Nanobody mutations against Leptospira Prp

The target is the ribosomal processing cysteine protease Prp from Leptospira: MIRVKILRKGEEILGFESVGHASAEQGTKGSNLLCAAVGVLIQSLYLHLRKEGKAGPAEVRDGFLKFKILAGLENDPVVRTSFALVRDGLENLRDQYSSEIELIGE

The starting nanobody, numbered sequentially along its chain: EVQLQASGGGLVQPGGSLRLSCAASGIVSSINETSWYRQAPGKQREVVATITKQGRAWYQDSVEGRFTISRDMAKNTVYLQMNSLKPEDTAVYFCNAIVLFFFATAYWGQGTQVTVSS

Co-folded model of the target and the binder:
Amino acid sequence: MIRVKILRKGEEILGFESVGHASAEQGTKGSNLLCAAVGVLIQSLYLHLRKEGKAGPAEVRDGFLKFKILAGLENDPVVRTSFALVRDGLENLRDQYSSEIELIGE
Amino acid sequence: EVQLQASGGGLVQPGGSLRLSCAASGIVSSINETSWYRQAPGKQREVVATITKQGRAWYQDSVEGRFTISRDMAKNTVYLQMNSLKPEDTAVYFCNAIVLFFFATAYWGQGTQVTVSS
């Protein structure tokens, strides 16, 4: 199971956290594709916000990625749009793979 | 795979300077970010500075203005120039690299001791 959490305080976006891997229930080939799709969405969010100077450095471990939005940018239009884009993609994947993806703190 | 070798630690007086080096080998083109972490005795390891593949630097508030992270792409080496050192900077410093590919992966170098005598 992959758990994705948008860290919030009210309407403010504070950061992002992802934990876990897709299981073998989707078959070995299917679970690799799901991990790749989720991975590209999450990493694109981080890479873009880092390049724009809007996110702090990621904490990375096996099956774990977490980063925070820099202070004062919690309502930034680029941050909000980037999260909305990636959330739409993740929701679409969750709807196809509901046993493998959990979205927390929308 | 990536291997990291940190060096340049030592003993300095308050107000002094040191330059740490983090030499990378292996598949170095895959590195998205390189960071310096530090861990003081009895404290949690903390990130001090980062530099992205595009050259954007980030600094922890307590070191901003005193420390500078930079890189030499020809030598595959990232530097941490530490100026105006304080006793609070005493720690083991670690170099870290992250690779954002299929999964996010972190690689660590061995630590180098920095001691600022009071």
């Amino acid at each position: 199971m992959i758990r994705v959490k948008i860290l919030r305080k009210g309407e403010e976006i504070l950061g992002f956290e992802s934990v876990g891997h897709a299981s073998a229930e989707q078959g070995t080939k299917g679970s690799n594709l799901l991990c790749a799709a989720v991975g590209v969405l999450i990493q694109s969010l981080y890479l873009h916000l880092r390049k724009e100077g809007k996110a702090g450095p990621a904490e990375v471990r096996d099956g774990f990625l977490k980063f925070k939005i820099l202070a004062g940018l919690e309502n930034d239009p680029v941050v909000r749009t980037s999260f909305a884009l990636v959330r739409d993609g993740l929701e679409n994947l969750r709807d196809q793979y509901s046993s493998e993806i959990e979205l927390i703190g929308e | 795979e990536v291997q990291l070798q940190a060096s340049g630690g030592g003993l300095v007086q308050p107000g002094g300077s040191l330059r740490l080096s983090c030499a990378a080998s292996g598949i170095v083109s895959s590195i998205n970010e390189t960071s310096w972490y530090r861990q003081a005795p009895g404290k949690q390891r903390e990130v001090v500075a980062t530099i992205t593949k595009q050259g954007r630097a980030w600094y922890q508030d307590s070191v901003e203005g005193r420390f500078t992270i930079s890189r030499d792409m020809a030598k595959n080496t990232v530097y941490l120039q530490m100026n105006s050192l304080k006793p609070e900077d005493t720690a083991v410093y670690f170099c870290n690299a992250i690779v954002l590919f299929f999964f996010a992966t972190a690689y660590w170098g061995q630590g180098t001791q920095v001691t600022v005598s009071s």

All structures and effects on binding described here are computed, and none has been tested by experiment.

1. As far as predicted binding goes, I98L/L100N is severely detrimental. In the starting design these CDR3 residues make nonpolar contacts, I98 with target V60 and L100 with the target's helical Q43, Y46 and L47. The candidate cannot be placed reliably. Polar asparagine is probably a poor substitute against that helix, though the change at 98 may contribute.

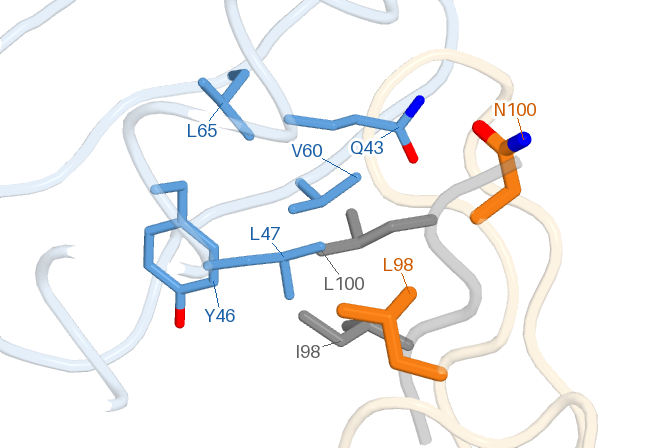
I98L/L100N near target Q43, Y46, L47 and V60, with old side chains gray, new ones orange and target residues blue. In every panel, a dashed line is a polar contact in that particular model; some don't hold up in repeat predictions, and the text doesn't count them.

2. L100R pushes predicted binding sharply downward, and again no dependable binding mode emerges. With only one mutation, the loss belongs to position 100. The likely reason is that a long, charged arginine cannot replace leucine's snug fit against target Y46 and L47.

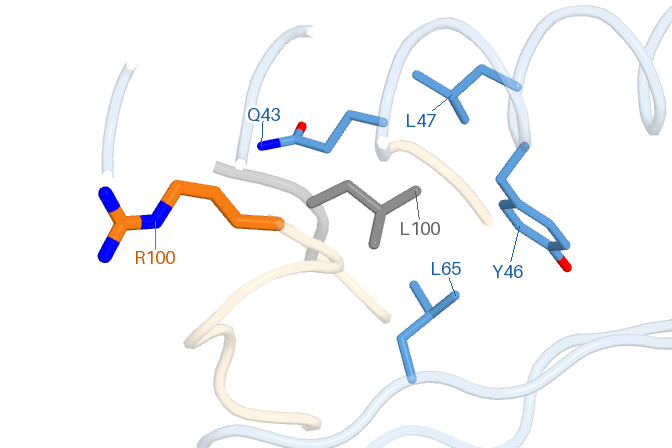
L100R beside target Q43, Y46, L47 and L65.

3. The F101R/F102L candidate is expected to bind about as tightly as the working design, which stays unchanged. In CDR3, R101 keeps the backbone hydrogen bond that F101 makes to target Q43, and L102 takes over the contact with target A36. Neither aromatic ring seems essential, which makes sense at 101 for a bond made by the main chain.

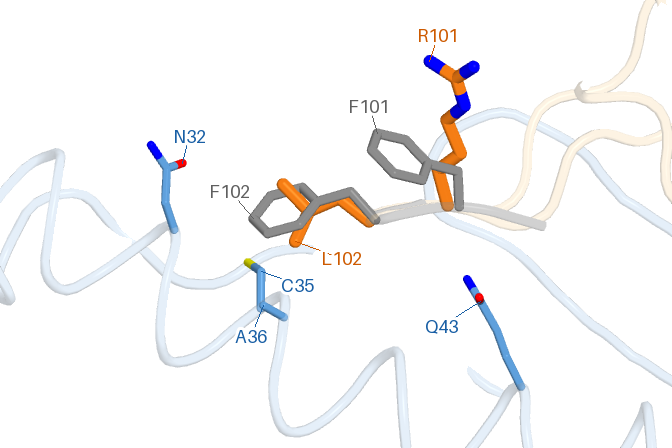
F101R/F102L with target N32, C35, A36 and Q43.

4. With A57P/F103D, predicted binding improves, and this becomes the working design. CDR3 residue 103 gives up its packing against target H21 and C35, and the aspartate only grazes target K29, G30 and Q43. In CDR2, A57 has no stable contact, while the proline brushes target R50. The backbone of binder R56 gains a hydrogen bond to that arginine and binder F101 settles against target V40 and Q43, although binder E33 and L100 lose their packing with target Y46. Proline may steady CDR2, or aspartate may suit the nearby lysine, but the two effects cannot be separated.

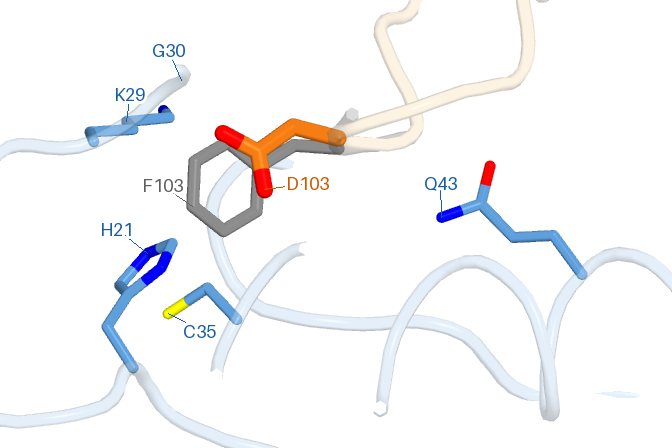
F103D among target H21, K29, G30, C35 and Q43.

5. The predicted change for T52D/A106F is a large decrease in binding. In the working design, T52 in CDR2 rests against target R50, and A106 in CDR3 against the target's strand residue V60. The candidate has no trustworthy placement, so I can only suggest that phenylalanine is too bulky or that aspartate disturbs the packing around the arginine.

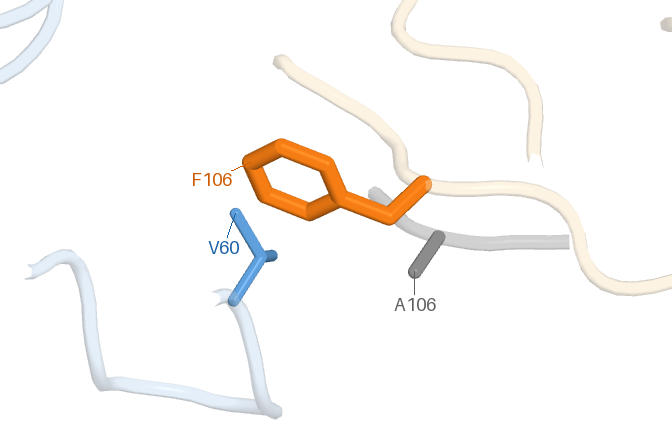
A106F next to target V60.

6. The modeled effect of T50V/A106R is unfavorable for binding. In CDR2, valine keeps threonine's contact with target P57 but lacks the hydroxyl that bonds to target R50. R106 only skims target A58 and V60, where alanine sits closely. Binder E33 and L100 regain their packing with target Y46, but framework V47 leaves target P57 and the backbone bond from binder R56 to target R50 disappears. Together with the phenylalanine candidate, this hints that 106 has little room.

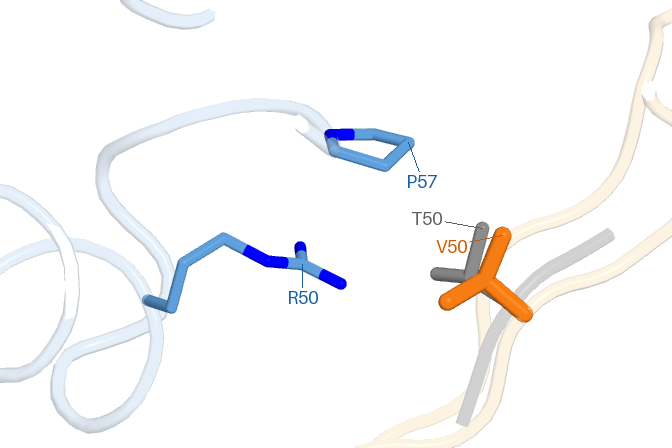
T50V with target R50 and P57.

7. For predicted binding, R56D/F102G is beneficial, and both mutations carry forward. In CDR2, D56 keeps the backbone bond to target R50 while giving up arginine's bond to the target K51 backbone and its contact with target G53. G102 likewise keeps a backbone bond to target Q43 but sheds the ring's contacts with target A36 and V40. Binder F101 loses its packing, while L100 returns to target Y46. An acid may suit the basic target pair R50 and K51, and glycine may let CDR3 seat L100 better.

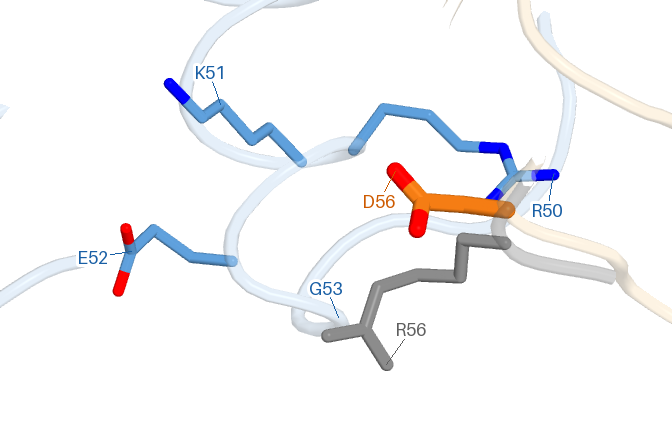
R56D near target R50, K51, E52 and G53.

8. I98T/G102L moves predicted binding downward. T98 still meets target V60, and L102 reaches target A36 but loses glycine's backbone bond to target Q43. Binder L100 gains contact with target V60, and binder A104 trades that valine for a main-chain bond with target G63. Binder V47 and D103 lose touch with target P57 and K29, respectively. Leucine at 102 is tolerated in candidate 3, so the cost may lie in losing glycine or in the more polar residue at 98.

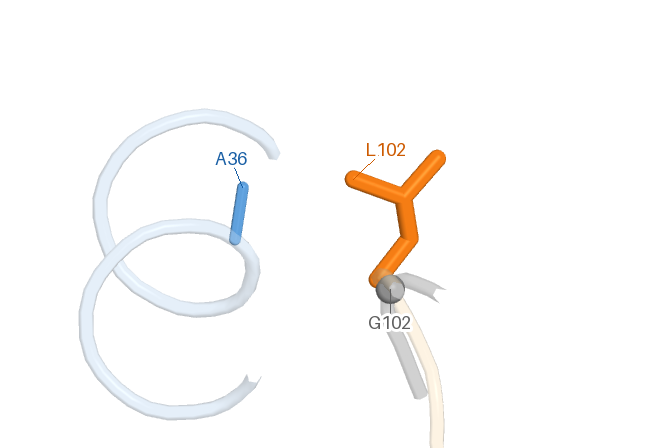
G102L beside target A36.

9. The T50S candidate is predicted to bind more tightly than the working design and replaces it. Serine keeps the contact with target P57 and loses the hydrogen bond to target R50, while binder W58 gains contact with target G56. That bond is evidently dispensable. Removing a methyl group probably lets CDR2 lie closer to this target loop.

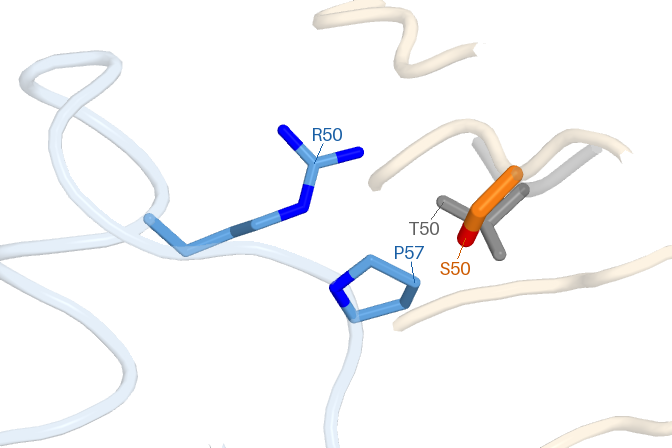
T50S with target R50 and P57.

10. With E33L/D56W, modeled binding deteriorates badly. E33 in CDR1 has a hydrogen bond to target Y46 and a salt bridge with target R50, and leucine replaces these with a contact to target A58. W56 keeps the backbone bond to target R50 and leans against target K51. Binder S50 swaps target P57 for a bond to target R50, and binder L100 leaves target Y46. Removing both acids from a basic patch probably costs more than the new packing returns.

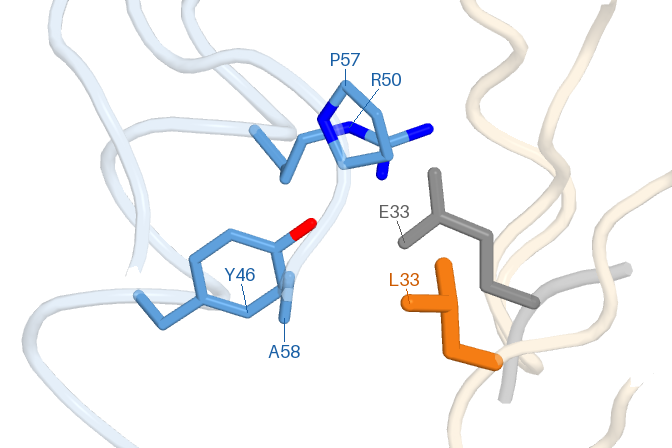
E33L near target Y46, R50, P57 and A58.

11. For S50E, the computed change in binding is a decrease. E50 still touches target P57 and forms a salt bridge with target R50, but binder E33 loses its own bridge to that arginine. New packing between binder E33 and target Y46, and a bond from binder D103 to target H21, do not compensate. The longer acid seems to compete with E33 for the same partner.

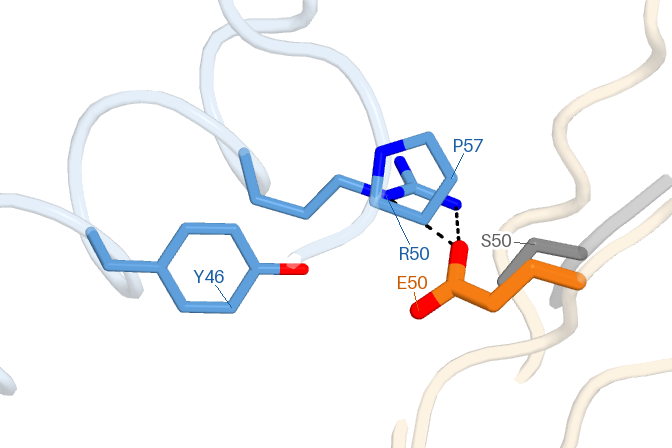
S50E with target Y46, R50 and P57.

12. The effect of I98T/T105H is predicted to be unfavorable. T98 retains the contact with target V60, which CDR3 residue 105 only brushes as either threonine or histidine. Binder F101 even gains a backbone bond to target Q43 and contact with target L47, so the contacts do not explain the loss. I98T is shared with candidate 8, which makes it a suspect, although it is never tested alone.

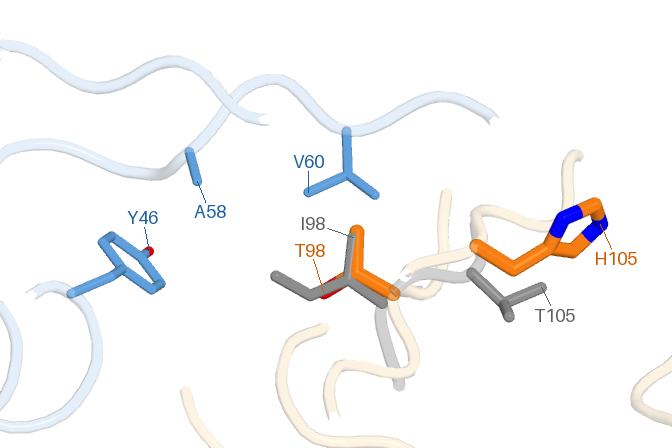
I98T/T105H near target Y46, A58 and V60.

13. In terms of expected binding, S35Y/F101I is detrimental. In CDR1, serine just reaches target P57, whereas tyrosine lies against it and bonds to target Y46 and the target A58 backbone. CDR3 residue 101 stays marginal to target Q43, and binder N32 gains contact with target L47. However, binder S50 leaves target P57 to bond with target R50, and binder W58 loses target G56. The tyrosine may be prying CDR2 off the target loop.

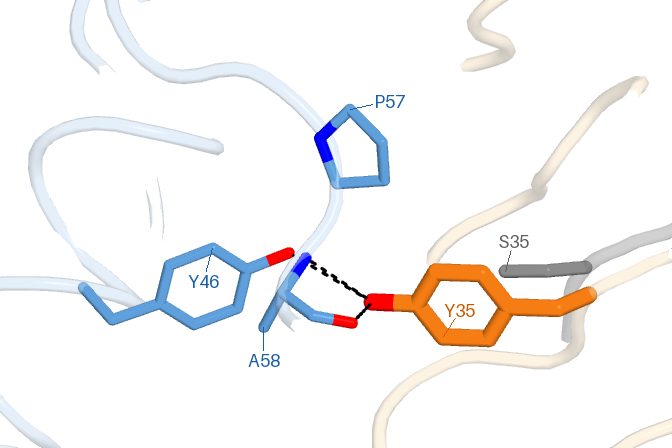
S35Y among target Y46, P57 and A58.

14. S50T/D103S pulls predicted binding down. Threonine keeps the contact with target P57 and restores the bond to target R50, but binder W58 again loses target G56. Residue 103 remains peripheral, with serine grazing target K29 as well as Q43. The reversal of candidate 9 could account for the result, though losing the acid at 103 may also matter.

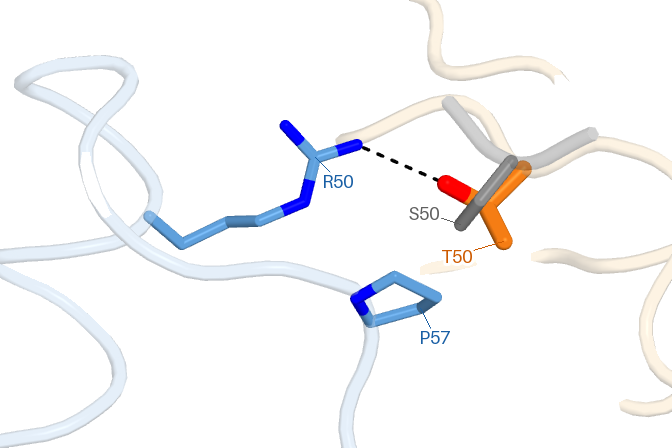
S50T with target R50 and P57.

15. The I98P/L100I candidate is expected to bind far less tightly than the working design, and the nanobody shifts on the target. P98 loses target V60, and I100 retains only a faint touch on target Q43 from leucine's contacts with the helix. Binder T52 and D56 release target R50, and binder A106 releases target V60, despite new contacts from binder E33, Y37 and S50. Proline may distort the base of CDR3, and isoleucine's branching may fit the helix poorly even though it is hydrophobic.

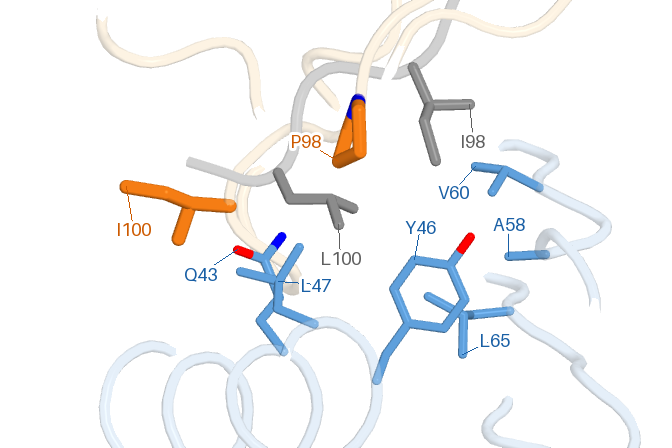
I98P/L100I near target Q43, Y46, L47, A58 and V60.

16. With E33M/I98K, predicted binding falls steeply, and the candidate has no credible placement. Methionine cannot reproduce the polar links from E33 to target Y46 and R50, and lysine brings a charge to where I98 meets target V60. Either could be responsible.

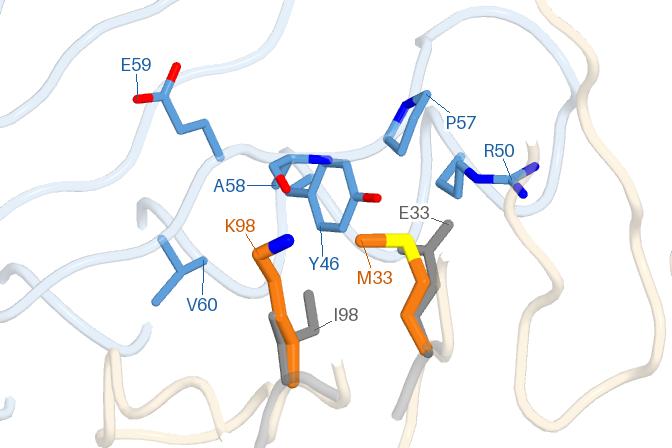
E33M/I98K laid onto the working design's pose, with target Y46, R50, P57 and V60.

17. The computed change for S50M/D56R is a large decrease in binding. M50 touches target R50 as well as P57. R56 recovers its bond to the target K51 backbone but loses the backbone bond to target R50, while binder E33 gains packing with target Y46. Methionine probably crowds a site that prefers serine, and arginine returns positive charge to a basic patch.

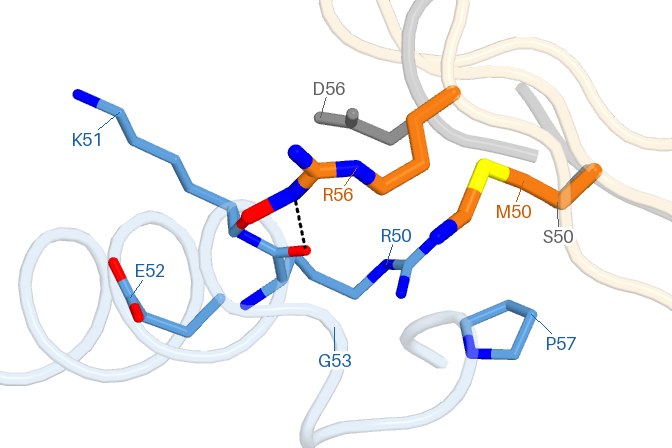
S50M/D56R with target R50, K51, G53 and P57.

The best design overall is candidate 9, carrying T50S/R56D/A57P/F102G/F103D, with a confidently modeled interface and far better predicted binding than the start: EVQLQASGGGLVQPGGSLRLSCAASGIVSSINETSWYRQAPGKQREVVASITKQGDPWYQDSVEGRFTISRDMAKNTVYLQMNSLKPEDTAVYFCNAIVLFGDATAYWGQGTQVTVSS

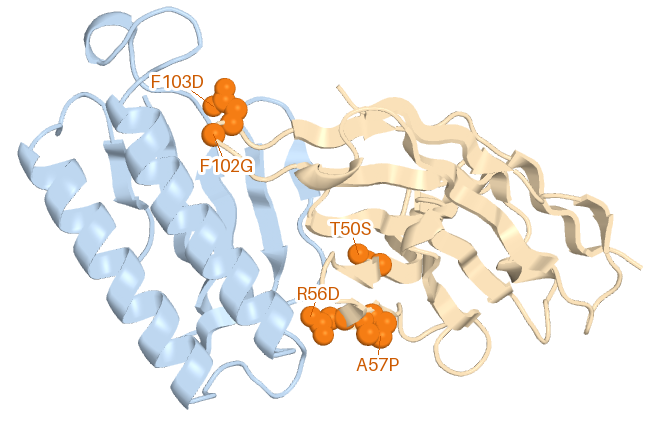
The final complex, with the target pale blue, the binder pale orange and side chains that differ from the start as orange spheres.

The predictions favor a binder that covers the target's helical Q43, Y46 and L47 with leucine at 100 and meets target V60 with I98 and the small A104 and A106. Target Y46 and R50 suit a glutamate at binder 33, supported by T52 and the backbone of 56 against the arginine. The target loop at G56 and P57 is best met by a small serine at binder 50, alongside V47 and W58. D56, P57, G102 and D103 in the binder are also favored, although each arrives with a partner mutation, and the aromatic rings at 102 and 103 appear unnecessary.

The predictions argue most directly against arginine at binder 100 and against threonine or a competing glutamate at 50. Paired mutations also caution against replacing E33 or I98, or adding bulk at 35, 56 or 106. On this target, an extra hydrogen bond or salt bridge seems worth little if it displaces the contacts already in place.